Student: The target is a bacterial RidA family protein: MRTVQPSEQPQPKGHYSPGVEHNGLIYVSGQLPMSLDSREPFTGDIGGQTELALRNVEAVLRAAGSGLDHVLQMTIYVSDMEMWDAVNKKYAEVMGEHRPARAIVPVKDLHFGTKIEIHAIAALKS

The starting antibody Fv, numbered sequentially along each chain, is: VH: QVQLQQSGPRLVRPSQTLSLTCAISGDSVSDTSLIWSWIRQSPSRGLEWLGRTYYVDHVYNDYAVSVKSRITVNPDTSRNQFTLQLNSVTPEDTALYYCARRKAPANPGESLFDYWGQGTLVTVSS VL: QSALTQPASVSGSPGQSITISCTGTSSDIGGTNSISWYQQHPDKAPKVLLYEVSKRPSGVSSRFSGSKSGNTASLTISGLQAEDQADYHCSSRPSSSNFVFGGGTKLTVL

Tutor: Every structure and binding outcome here is a prediction from modeled complexes, not a measurement.

Student: HC Tyr60 has no steady contact with the target. What does Y60K do?

Tutor: This variant is predicted to bind far better and becomes the parent sequence. HC Lys60 rests against target Met81, and the pose shifts, bringing HC Asp57 against target Trp84, LC Arg93 against target Glu82 and LC Ser96 against target Asp80. The benefit may come from this broader reseating as well as the lysine's own contact.

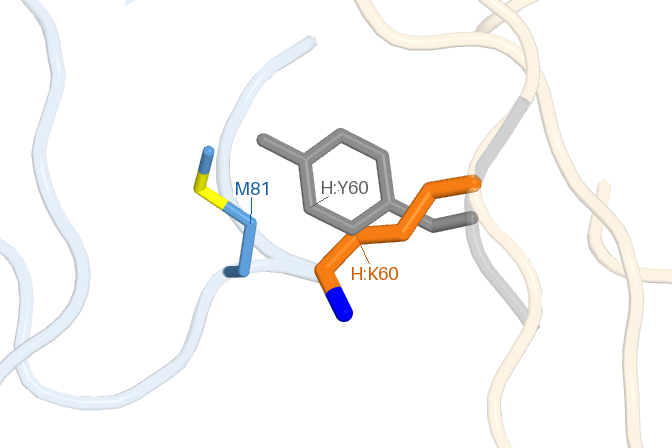
HC Y60K beside target Met81, with the old side chain gray, the new one orange and target residues blue. In every panel, a dashed line is a polar contact in that particular model; the discussion ignores those that don't recur across predictions.

Student: HC Pro105, in CDR-H3, lies against target Glu82. What about P105R?

Tutor: It is expected to be a much weaker binder, and no reliable pose emerges. Although arginine complements glutamate's charge, proline's compact, rigid ring probably matters more.

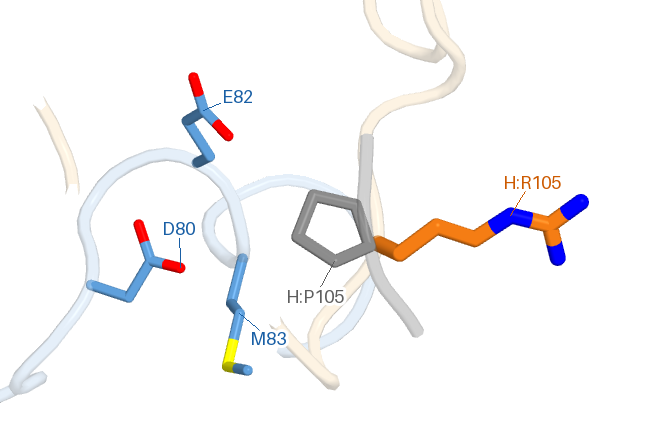
HC P105R overlaid on the parent pose, with target Asp80, Glu82 and Met83.

Student: HC Ala106 hydrogen-bonds to target Ile46, backbone to backbone. How does A106W fare?

Tutor: It is predicted to bind worse. The antibody sits differently, with the tryptophan against target Gln9, Pro10, Met34 and Leu36. The original site may lack room for so large a ring.

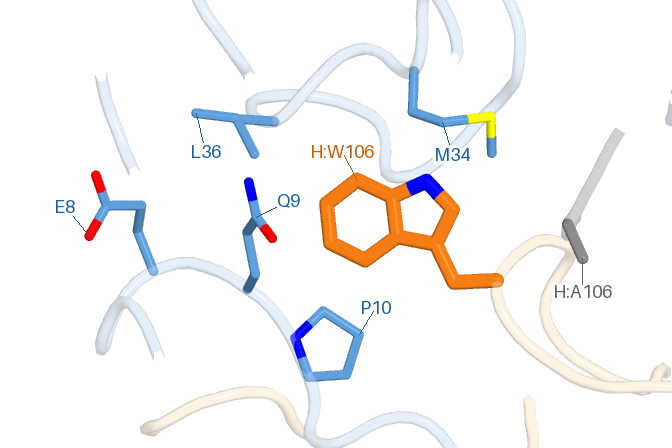
HC A106W with target Glu8, Gln9, Pro10, Met34 and Leu36, the parent overlaid on the new pose.

Student: HC Ser33, in CDR-H1, only grazes target Asp85. What happens with S33D?

Tutor: Much worse binding is predicted. The aspartate finds no lasting partner, and HC Lys60 loses target Met81. Repulsion from target Asp85 is a plausible cause.

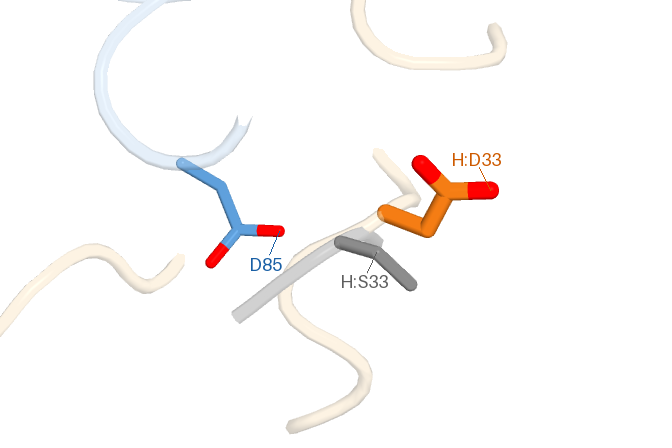
HC S33D with target Asp85.

Student: Returning to HC Pro105, against target Glu82, what does P105E do?

Tutor: This is expected to be a weaker binder. It makes a backbone hydrogen bond to target Glu82 but puts like charges together. HC Arg52 gains a salt bridge to target Asp80, and HC Pro108 meets target Gly44 and Asp45. However, HC Arg52 and LC Arg93 stop packing against target Glu82, and HC Asp57 leaves target Trp84. With either charge faring worse, proline's shape seems important.

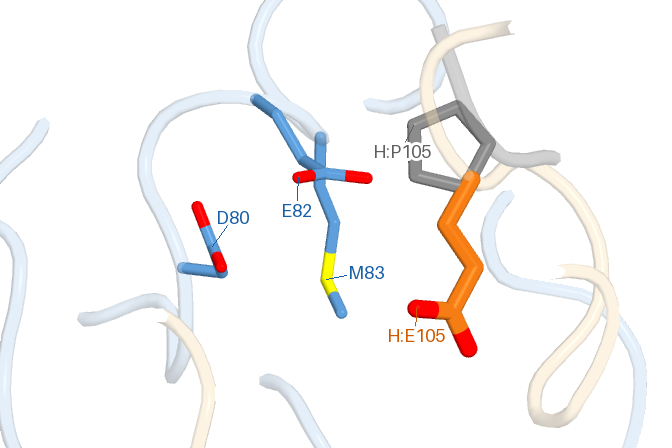
HC P105E with target Asp80, Glu82 and Met83.

Student: HC Tyr54, in CDR-H2, leans on target Met81 and Glu82. And Y54V?

Tutor: Predicted binding is about the same, so the parent sequence stays. Valine has no steady contact, and packing is lost between HC Asp57 and target Trp84, HC Lys60 and target Met81, and LC Arg93 and target Glu82. New contacts apparently compensate: HC His58 and Val59 reach target Trp84, and HC Pro105 reaches target Met83.

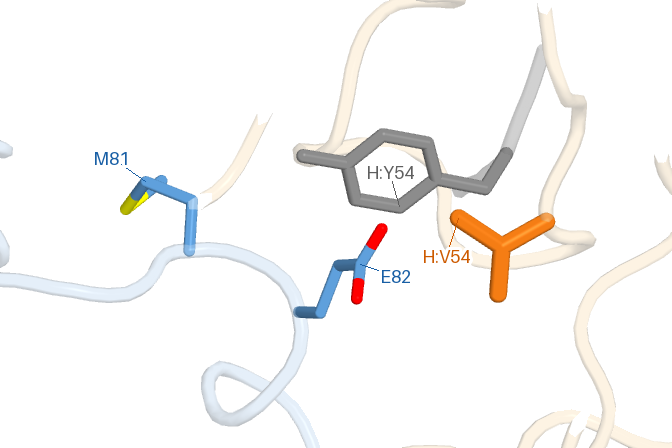
HC Y54V with target Met81 and Glu82.

Student: HC Arg102, in CDR-H3, forms a salt bridge with target Glu82. What comes of R102K?

Tutor: The variant is predicted to bind far worse and cannot be placed with confidence. Lysine keeps the charge, so arginine's reach and its flat, hydrogen-bonding guanidinium group are probably needed.

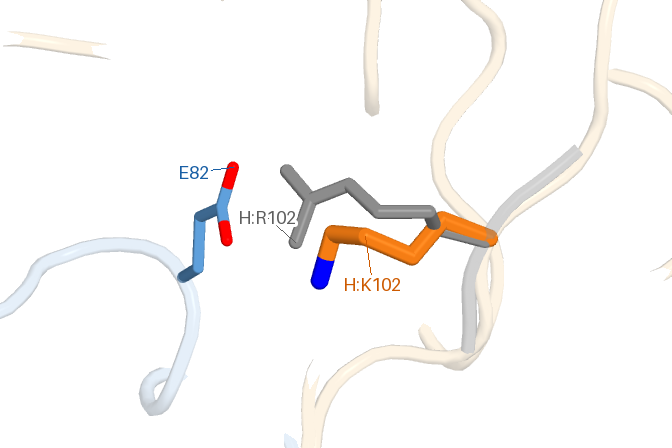
HC R102K overlaid on the parent pose, with target Glu82.

Student: LC Arg93, in CDR-L3, forms salt bridges with target Asp80 and Glu82. What about R93Y?

Tutor: A much weaker binder is expected, with no dependable pose. Neutral tyrosine cannot make those salt bridges, which likely explains the loss.

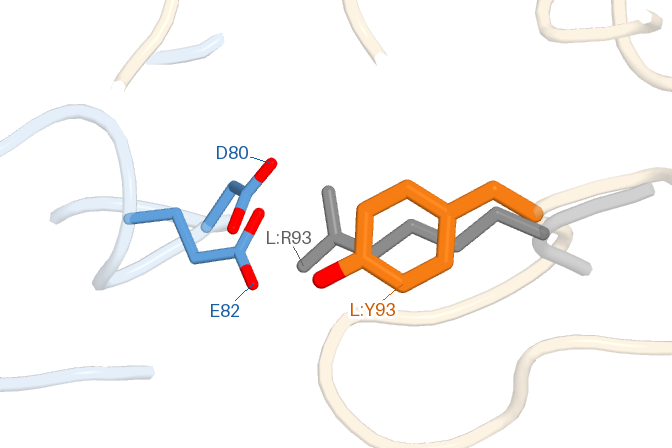
LC R93Y overlaid on the parent pose, with target Asp80 and Glu82.

Student: HC Asp57, in CDR-H2, touches target Trp84. How does D57I compare?

Tutor: It is predicted to bind worse. Isoleucine still touches that tryptophan, so the contacts do not explain the result.

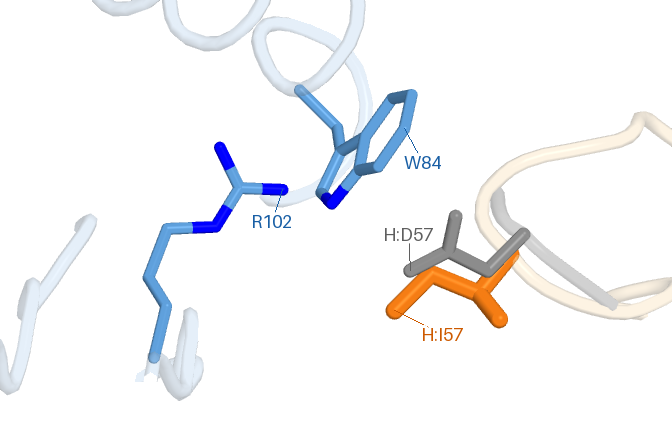
HC D57I with the target's Trp84 and Arg102.

Student: What does A106D do at HC Ala106, with its backbone bond to target Ile46?

Tutor: Binding is predicted to be far worse, and the pose is uncertain. A charge may be costly where backbones approach so closely. Together with the tryptophan result, this suggests a preference for something small and neutral.

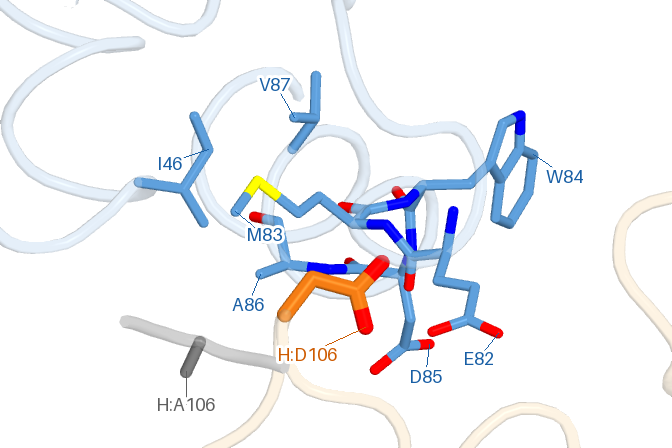
HC A106D overlaid on the parent pose, with target Ile46 and Glu82 through Val87.

Student: Next door, HC Asn107 sits against target Asp45. What about N107S?

Tutor: This is expected to be a stronger binder, and the mutation joins HC Y60K in the parent sequence. Serine only brushes target Asp45 and Ile46. A smaller side chain may let the loop settle more easily, though the contacts alone do not show why.

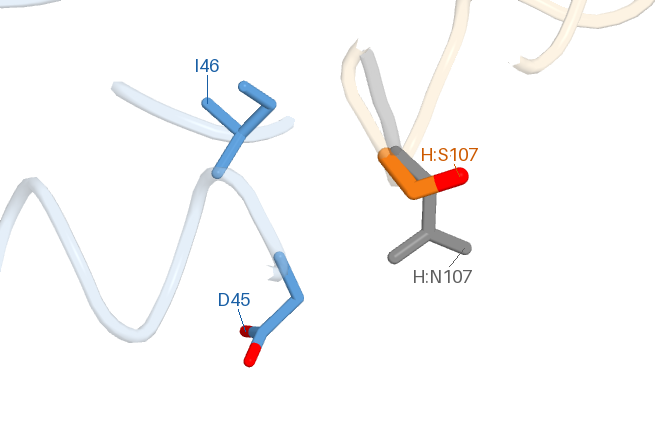
HC N107S with target Asp45 and Ile46.

Student: And R102M, at the HC arginine that pairs with target Glu82?

Tutor: It is predicted to bind much worse, without a trustworthy pose. Methionine is long but uncharged. Since lysine also falls short, the guanidinium group itself seems to matter.

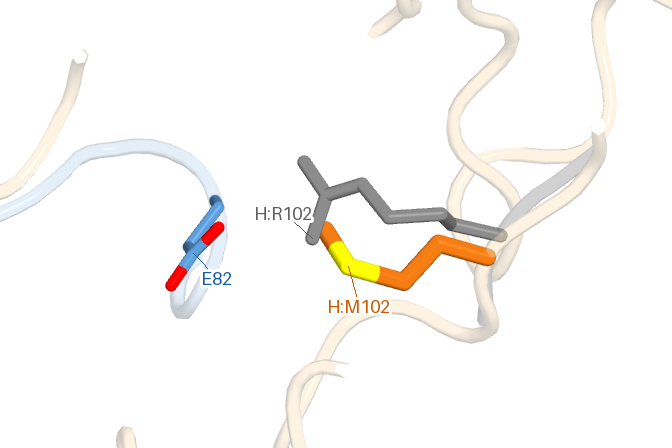
HC R102M with target Glu82.

Student: HC Thr32, in CDR-H1, touches target Trp84 and hydrogen-bonds to target Asp85. What does T32I do?

Tutor: A weaker binder is expected. Isoleucine lies against target Asp85 but has no hydroxyl, so the missing hydrogen bond is a likely cause.

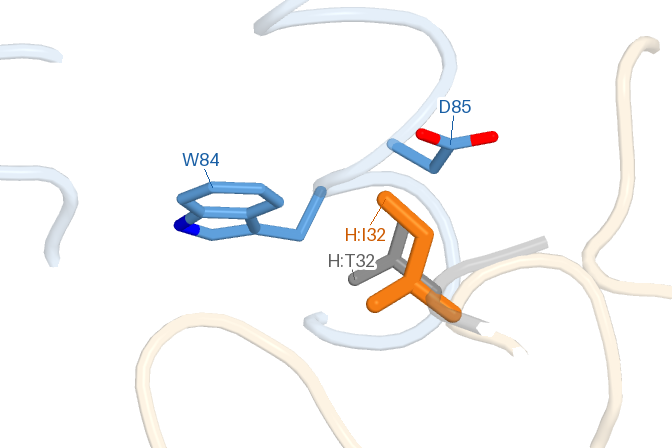
HC T32I with target Trp84 and Asp85.

Student: HC Val56, in CDR-H2, rests on target Trp84. How does V56T fare?

Tutor: It is predicted to bind better and is carried into the parent sequence. Threonine keeps the same contact. Its similar shape with added polarity may suit a partly exposed spot, but no new contact accounts for the gain.

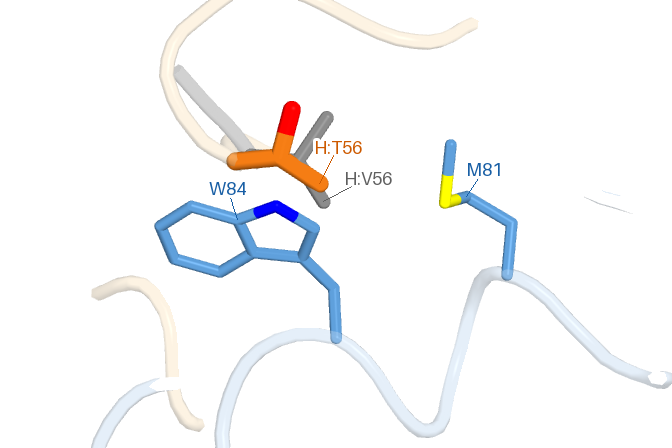
HC V56T with target Met81 and Trp84.

Student: HC Tyr54 still lies against target Met81 and Glu82. What happens with Y54K?

Tutor: This variant is expected to be a far weaker binder. Lysine forms a salt bridge with target Asp85, and HC Pro105 gains target Met83. But HC Thr32 loses its hydrogen bond to target Asp85, and both HC Thr32 and HC Thr56 leave target Trp84. Valine is tolerated in an earlier parent, so this disruption probably matters more than losing the ring.

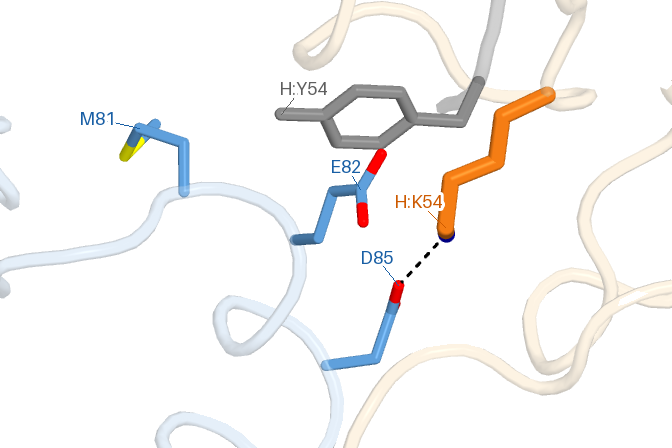
HC Y54K with target Met81, Glu82 and Asp85.

Student: HC Pro108, in CDR-H3, nestles against target Gly44, Ile46 and Lys115. What about P108G?

Tutor: Worse binding is predicted. Glycine merely skims target Met83. Removing the ring probably costs both packing surface and loop stiffness.

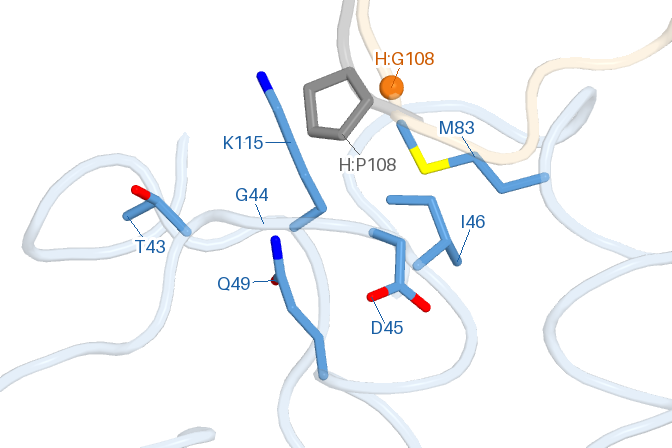
HC P108G with target Thr43 through Ile46, Gln49, Met83 and Lys115.

Student: Which variant comes out best overall?

Tutor: HC V56T+Y60K+N107S, which is predicted to bind far better than the start and has a confidently modeled interface. Its sequence is: VH: QVQLQQSGPRLVRPSQTLSLTCAISGDSVSDTSLIWSWIRQSPSRGLEWLGRTYYTDHVKNDYAVSVKSRITVNPDTSRNQFTLQLNSVTPEDTALYYCARRKAPASPGESLFDYWGQGTLVTVSS VL: QSALTQPASVSGSPGQSITISCTGTSSDIGGTNSISWYQQHPDKAPKVLLYEVSKRPSGVSSRFSGSKSGNTASLTISGLQAEDQADYHCSSRPSSSNFVFGGGTKLTVL

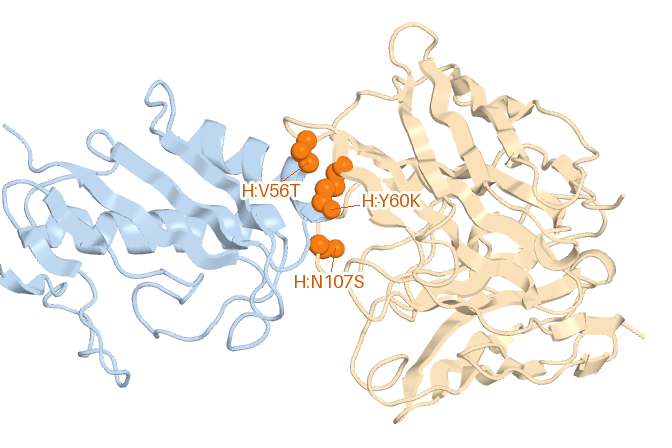
The whole final complex, target pale blue and binder pale orange, with side chains that differ from the start as orange spheres.

Student: What does this target want from a binder?

Tutor: The predictions favor arginines around its acidic patch. HC Arg52, HC Arg102 and LC Arg93 all form salt bridges with target Glu82, and LC Arg93 also pairs with target Asp80. Along the helix bearing target Met81, Trp84 and Asp85, they favor polar side chains that can also pack: HC Lys60 on the methionine, HC Thr56 and Asp57 on the tryptophan, and HC Thr32 hydrogen-bonding to the aspartate. In CDR-H3, they favor rigid HC Pro105 and Pro108 flanking small HC Ala106 and Ser107, with the alanine's backbone bonded to target Ile46.

They disfavor replacing HC Arg102, even with lysine, or losing LC Arg93 or either proline. The same goes for bulk or negative charge at HC 106, an acid at HC 33, isoleucine at HC 32 or 57, and lysine at HC 54, where a new salt bridge comes at the expense of existing contacts.